Biochemist: The target is ribose-5-phosphate isomerase from the Patescibacteria group: MIFLGADHGGYHLKEKLKKWLKEWELVYEDLGNTDFDKDDDYPRYAFAVAESVANEEKKGKEYPYPWNKRPKGILICRSAIGMVIAANKIKGAKAGAAYNERMAKLSREHNDANILALSEDLVDEILIIRILKTWLDTEFSGEDRHKRRIRQIGEYEVKIQNSNNK

The starting design is an 84-residue minibinder: DEHLKYIAYLMPRAAAARDRIIASGGGPGSLGDQRELELVTRELRVDLRQLERDEANAEDPDSDESRAKRRMRRRLERFLRRLQ

Here is the predicted structure of the unmutated complex.
């Protein structure tokens, strides 16, 4: 399952991604904006996607997904940076931007990124297709050093959540 | 097989979402369940097409793996017919 979000700065690229994902037989849900709105604010789309990915991933802890069926998010804005910032406020979100295939591959292999942030402004369409395919086709390496670091992030998220509930 | 476990996980999710929609009478409060049912059903139809391809292209159709996939394909077809 793939959850999509974009503000006005990524709207047109998001509509193209929907066509590519359909052609590739990948199931997606468009969490907005579904219409172009030049005045929309990106954080609500980042939150919606990140919450959807995190909630779907919790379900997978009882029923393990194949690695290529794990829930994923794709967020698009002008530069991708704001989407990464906002998405990573959500517990369980591991958002990373990729401006080339190497970044996409590393974000998957090393960081187990579950959300890809794309820039409509900074990356051309041909390269976006290659970045997206690489990101979707790259499995997490499973190396102990990467697992340890990812675990530290997850533990900190739990610690912060528990402090806010006290 | 992790893929077959995934399909077995998705089928009860779809049934549960449908049952919640029915229990609510299909009102506005069920919109989340309607989207869940649609999304999971689309995944299951993609999985059915993949199982059909795997069955058609099996190198050893009598292997334990091929037999398990064929059983799941039949089960999934019946499930999707009943879900409608």
């Amino acid at each position: 399952m793939i959850f999509l979000g974009a503000d006005h700065g990524g709207y047109h690229l998001k509509e193209k991604l929907k066509k590519w994902l359909k052609e590739w037989e990948l199931v997606y849900e468009d969490l907005g904006n579904t219409d172009f709105d030049k005045d929309d604010d990106y954080p609500r789309y980042a939150f919606a996607v990140a919450e959807s990915v995190a909630n779907e991933e919790k379900k997978g802890k009882e029923y393990p997904y194949p690695w290529n069926k794990r829930p994923k998010g794709i967020l698009i804005c002008r530069s991708a940076i704001g989407m990464v910032i906002a998405a990573n406020k959500i517990k369980g979100a591991k958002a990373g931007a990729a401006y080339n295939e190497r970044m996409a591959k590393l974000s998957r292999e090393h960081n187990d990124a579950n959300i890809l942030a794309l820039s409509e402004d900074l990356v051309d369409e041909i390269l976006i297709i290659r970045i997206l395919k690489t990101w979707l086709d790259t499995e997490f390496s499973g190396e102990d050093r990467h697992k340890r670091r990812i675990r530290q992030i997850g533990e900190y998220e739990v610690k912060i959540q528990n402090s806010n509930n006290k | 097989d992790e893929h077959l476990k995934y399909i077995a996980y998705l089928m009860p999710r779809a049934a549960a979402a449908r049952d919640r929609i029915i229990a609510s009478g299909g009102g506005p409060g069920s919109l989340g369940d309607q989207r869940e049912l649609e999304l999971v059903t689309r995944e299951l139809r993609v999985d059915l097409r993949q199982l059909e391809r795997d069955e058609a292209n099996a190198e050893d159709p009598d292997s334990d793996e091929s037999r398990a996939k064929r059983r799941m394909r039949r089960r999934l077809e019946r499930f999707l017919r009943r879900l409608q």

Where does it sit?

Structural biologist: Binder helix 1 lies against the target's Tyr63–Pro66 loop and nearby Glu56, Lys59 and Lys69. Helix 2 crosses target Met1 and the stretch from Glu25 to Glu29. All structures and effects on binding here are computed, not measured. Each round mutates the best design so far, the reference.

Biochemist: Round 1 is Y9W/E43Q. Binder Tyr9 rests on target Tyr63 and Tyr65; Glu43 contacts Met1 and Val27 and pairs with Lys69. What happens?

Structural biologist: A predicted gain, and both mutations enter the reference. Trp9 additionally reaches Lys59 and Gly60, while Gln43 gives up the salt bridge and a hydrogen bond to Met1. The broader indole plausibly covers more surface, though neither mutation is tested alone.

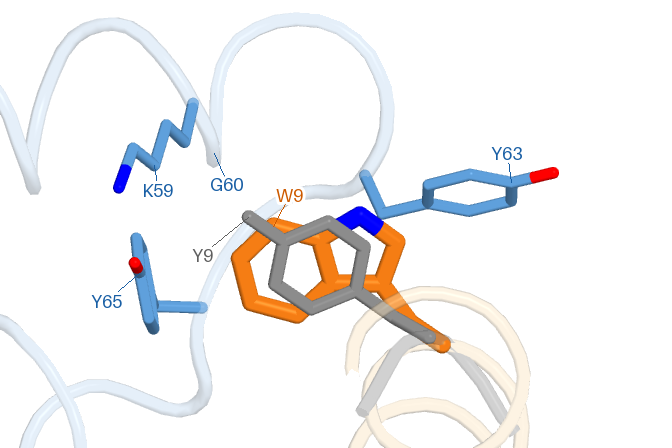
Y9W beside target Lys59, Gly60, Tyr63 and Tyr65, with the old side chain gray, the new orange and the target blue. These views use one predicted model apiece and draw its polar contacts as dashes; the description keeps to bonds found in a majority of the models.

Biochemist: W9F/E36Y changes that tryptophan and binder Glu36, which pairs with target Lys59 near Glu56.

Structural biologist: Predicted affinity decreases sharply, and the binder has no reliable placement. A smaller ring, a missing salt bridge or both could be responsible.

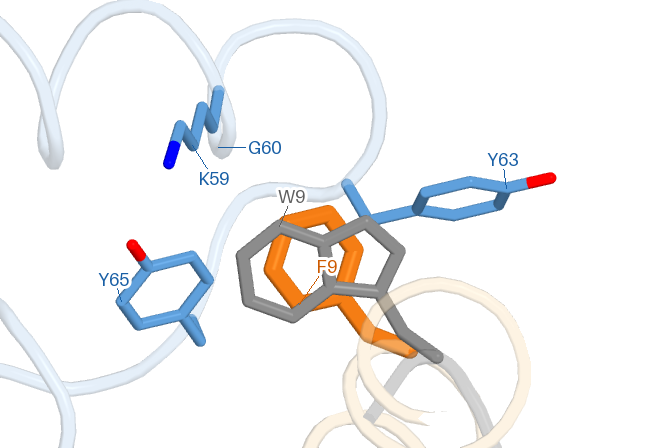
W9F with target Lys59, Gly60, Tyr63 and Tyr65.

Biochemist: What about R35H/R42K/V46A? Binder Arg35 pairs with target Glu29 and hydrogen-bonds to Ser52. Arg42 lies on Val27 and bonds to Tyr28's backbone, and Val46 touches Glu25 and Val27.

Structural biologist: These are expected to hurt. Lys42 preserves arginine's contacts, but His35 keeps only packing and a hydrogen bond with Glu29, and Ala46 scarcely reaches its neighbors. Thinner packing or the lost charge pair may explain it.

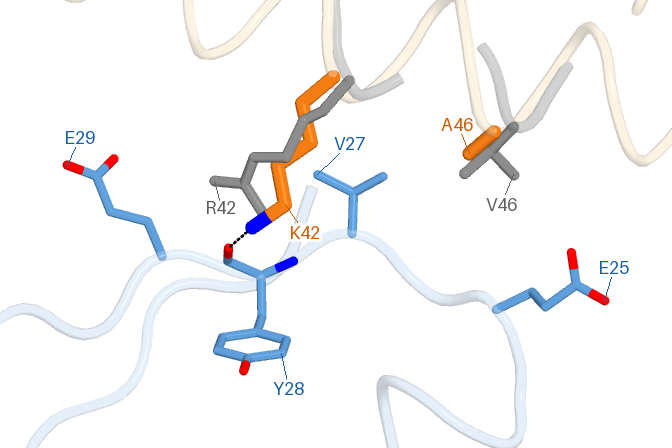
R42K and V46A near target Glu25, Val27, Tyr28 and Glu29.

Biochemist: In E2Q/H3N/D47E, binder Glu2 starts against target Pro66, His3 grazes Pro66 and Lys69, and Asp47 pairs with Lys69.

Structural biologist: Predicted affinity increases, and all three are carried forward. Gln2 adds hydrogen bonds to the backbone of Pro64 and Tyr65, Asn3 stays peripheral, and Glu47 retains the salt bridge. An amide can donate hydrogen bonds where a carboxylate cannot, but glutamate's longer reach at 47 might also matter.

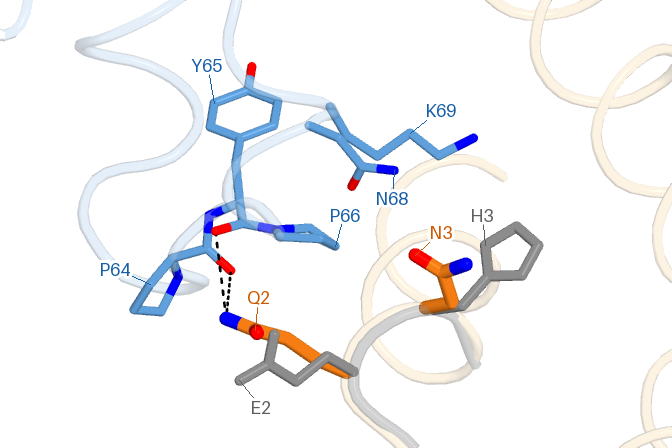
E2Q and H3N beside target Pro64, Tyr65, Pro66, Asn68 and Lys69.

Biochemist: Q2E/E52R reverts that glutamine and changes binder Glu52, which has no lasting target contact.

Structural biologist: The prediction is essentially unchanged, so the reference stays. Glu2 loses the backbone bonds and only brushes Pro66, while Arg52 finds no stable partner. Those bonds may therefore contribute little.

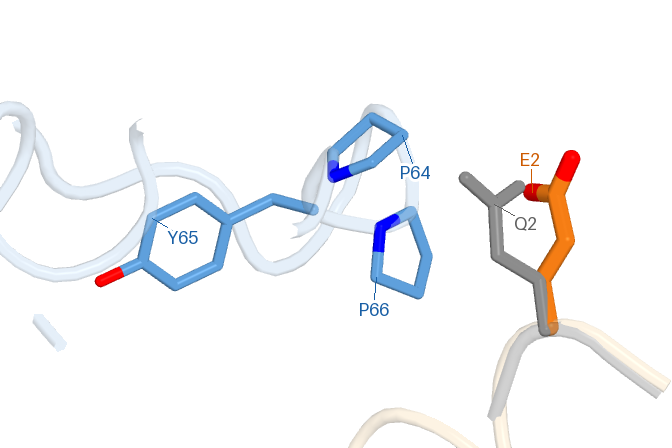
Q2E with target Pro64, Tyr65 and Pro66.

Biochemist: And R13Y/Q43F? Binder Arg13 pairs with target Glu56, close to Lys59, and Gln43 rests on Val27.

Structural biologist: A large predicted loss, leaving the docking uncertain. Tyrosine cannot replace the charge pair, and phenylalanine may be too bulky at 43.

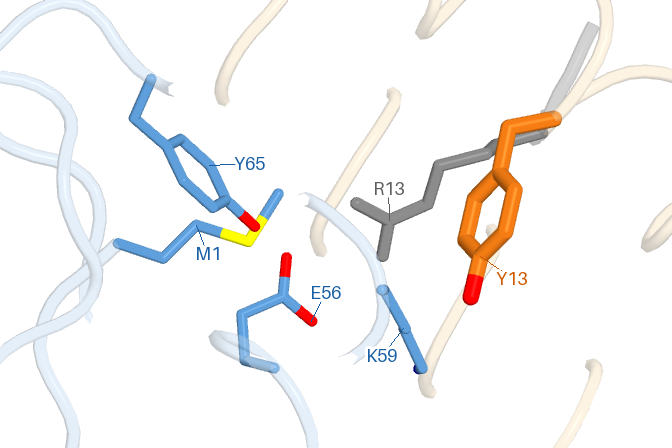
R13Y overlaid on the reference pose, near target Met1, Glu56, Lys59 and Tyr65.

Biochemist: Next is V40I/R49F/R53Y. Binder Val40 skims target Met1, and both arginines pair with Glu25.

Structural biologist: This is expected to hurt badly. Ile40 remains marginal, Phe49 hardly meets Glu25, and Tyr53 has no steady contact. Gln2's backbone bonds also disappear. Aromatic rings are probably poor substitutes for positive charges around an acid.

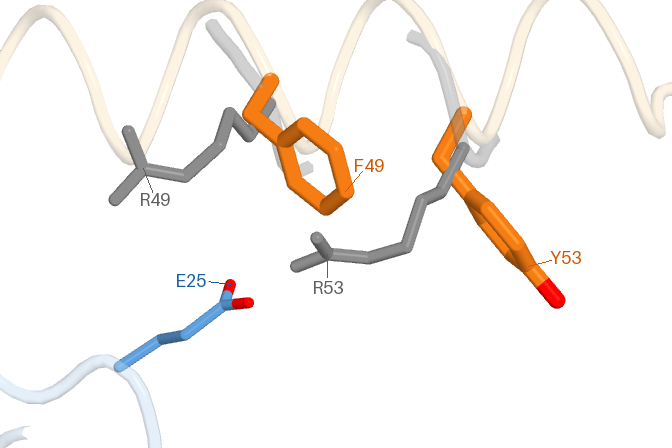
R49F and R53Y beside target Glu25.

Biochemist: Q2E/E36D/Q43E puts acids where binder Gln2 bonds to the target loop, Glu36 pairs with Lys59 and Gln43 touches Val27.

Structural biologist: Predicted affinity decreases. Glu2 keeps only Pro66, Asp36 still pairs with Lys59, and Glu43 packs and hydrogen-bonds with Met1. Q2E appeared earlier without a penalty, so the shorter acid at 36 or the charge at 43 seems likelier, but the contacts don't settle it.

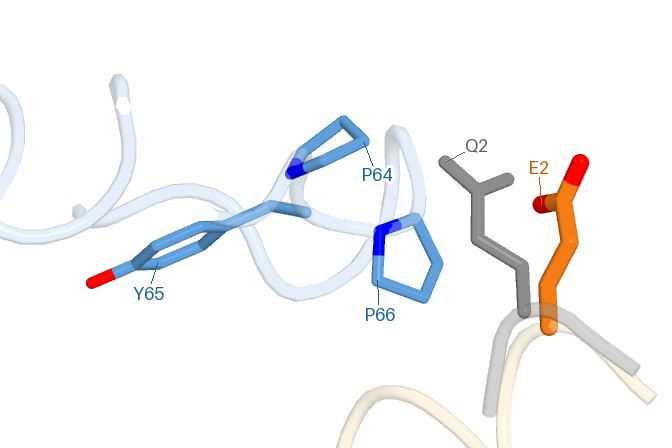
Q2E against target Pro64, Tyr65 and Pro66.

Biochemist: What does N3W/R35N do? In this reference, binder Asn3 only grazes target Pro66 and Lys69, and Arg35 only grazes Glu29.

Structural biologist: There is no appreciable predicted change, and neither is kept. Trp3 stays at the margin, Asn35 hydrogen-bonds to Glu29, and Gln2's backbone bonds vanish. Both positions appear tolerant.

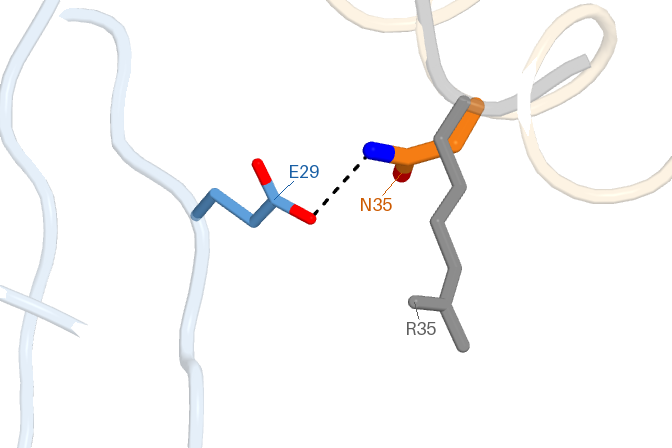
R35N beside target Glu29.

Biochemist: E36R/L39F alters binder Glu36, between target Glu56 and Lys59, and Leu39, now nestled against Met1 and Phe3.

Structural biologist: The predicted loss is large. Arg36 pairs with Glu56 but sits near Lys59. Phe39 keeps Met1 and exchanges Phe3 for Val27 and Tyr28, and Gln2 loses its backbone bonds. Arg36 might compete with binder Arg13 for Glu56, or the ring might fit poorly.

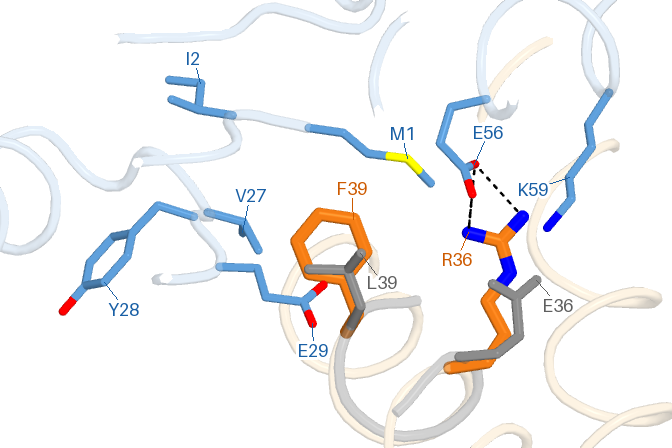
L39F and E36R among target Met1, Val27, Tyr28, Glu56 and Lys59.

Biochemist: N3L/R13Y/R53H takes peripheral binder Asn3 along with the arginines paired to target Glu56 and Glu25.

Structural biologist: Predicted affinity decreases steeply, with no dependable binding mode. Since position 3 accommodates tryptophan, removing the two positive charges is the likelier cause.

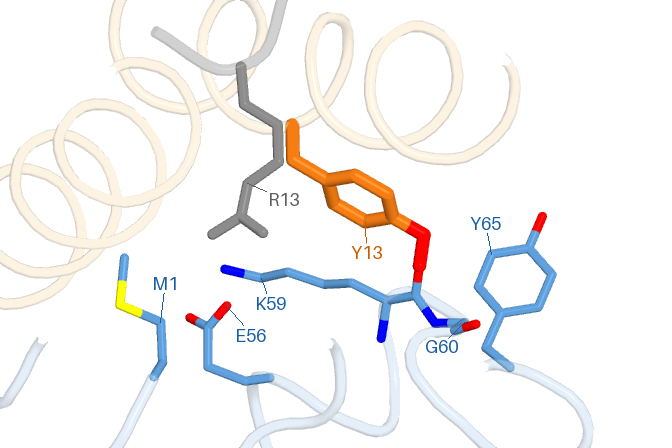
R13Y near target Met1, Glu56, Lys59, Gly60 and Tyr65.

Biochemist: How about L10N/L39I/E47Q? Binder Leu10 brushes target Met1, Leu39 contacts Met1 and Phe3, and Glu47 pairs with Lys69.

Structural biologist: They are expected to hurt greatly, and the complex is poorly defined. Gln47 lacks the charge, isoleucine branches differently, and Asn10 could weaken the binder's own packing. Their effects can't be separated.

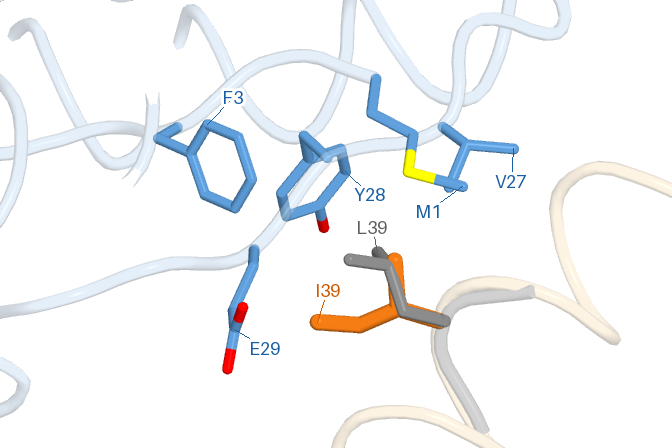
L39I overlaid on the reference pose, with target Met1, Phe3 and Val27.

Biochemist: Q2F/L39F/R42I changes binder Gln2 at the target loop, Leu39 at Met1 and Phe3, and Arg42 at Val27 and Tyr28.

Structural biologist: A heavy predicted loss, without a trustworthy pose. Isoleucine's side chain cannot hydrogen-bond to Tyr28's backbone, and phenylalanine may be the wrong shape at 39.

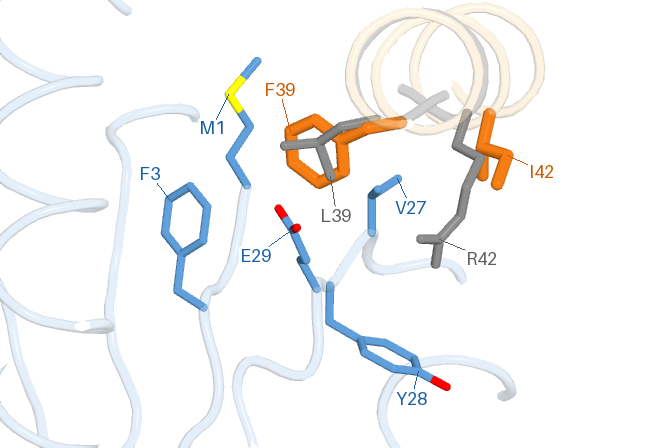
L39F and R42I beside target Met1, Phe3, Val27 and Tyr28.

Biochemist: R42E/E47R reverses the charges of binder Arg42, bonded to target Tyr28, and Glu47, paired with Lys69.

Structural biologist: Predicted affinity decreases markedly, and no convincing arrangement emerges. Glu42 presumably cannot donate the backbone hydrogen bond, and Arg47 would repel Lys69.

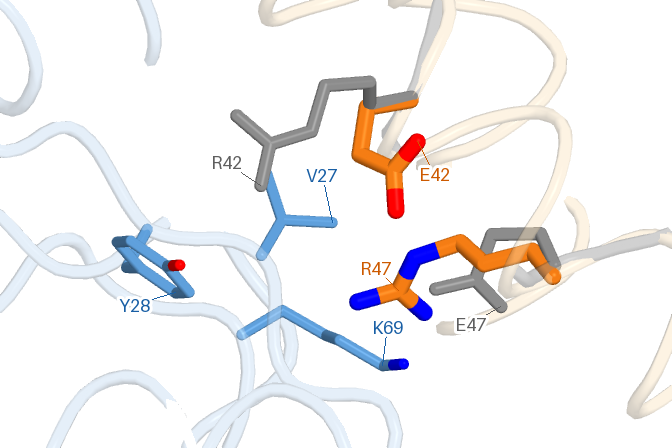
R42E and E47R overlaid on the reference pose, near target Val27, Tyr28 and Lys69.

Biochemist: And R13P/R42K/Q43H, where binder Arg13 pairs with target Glu56, Arg42 bonds to Tyr28, and both Arg42 and Gln43 touch Val27?

Structural biologist: The result is a large predicted loss, with the binder's position unresolved. Proline removes the salt bridge and probably distorts helix 1. Lys42 preserved its contacts earlier, making it a weaker suspect; His43's part is unknown.

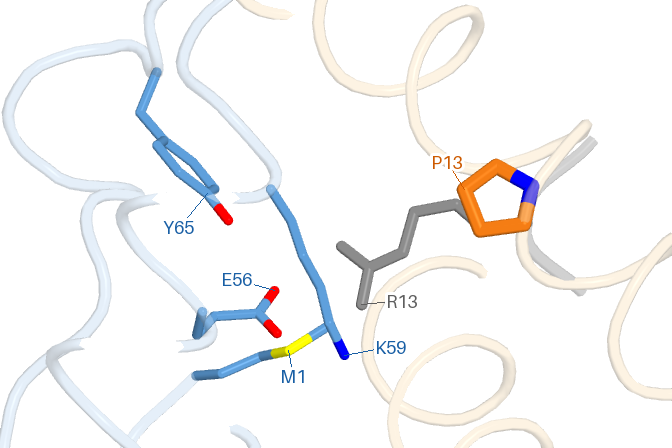
R13P overlaid on the reference pose, with target Met1, Glu56, Lys59 and Tyr65.

Biochemist: Which design is best overall?

Structural biologist: Round 4's, carrying E2Q/H3N/Y9W/E43Q/D47E, with a confidently modelled interface and a large predicted gain over the start. Its sequence is: DQNLKYIAWLMPRAAAARDRIIASGGGPGSLGDQRELELVTRQLRVELRQLERDEANAEDPDSDESRAKRRMRRRLERFLRRLQ

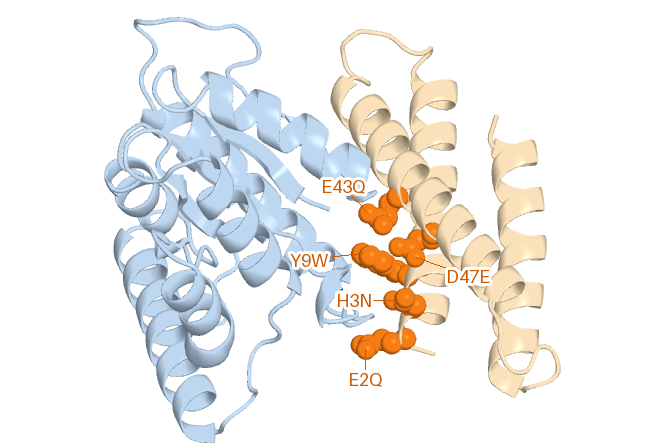
The final complex, target pale blue and binder pale orange, with side chains that differ from the start as orange spheres.

Biochemist: So what does this target want from a binder?

Structural biologist: The predictions favor aromatics on helix 1: Tyr6 against target Tyr65, Pro66 and Lys69, and Trp9 spanning Lys59, Gly60, Tyr63 and Tyr65. On helix 2, they favor Leu39 against Met1 and Phe3, neutral Gln43 and Val46 over Val27, and a long hydrogen-bond donor at 42 for Tyr28's backbone.

Matched charges surround this packing: binder Arg13 for target Glu56, Glu36 for Lys59, Glu47 for Lys69, and Arg49 and Arg53 for Glu25. Binder positions 2, 3, 35 and 52 look more permissive. Because mutations always come in groups, individual assignments remain inferences, but the predictions argue against neutralizing or reversing those charges, shrinking Trp9, reshaping Leu39 or putting proline in helix 1.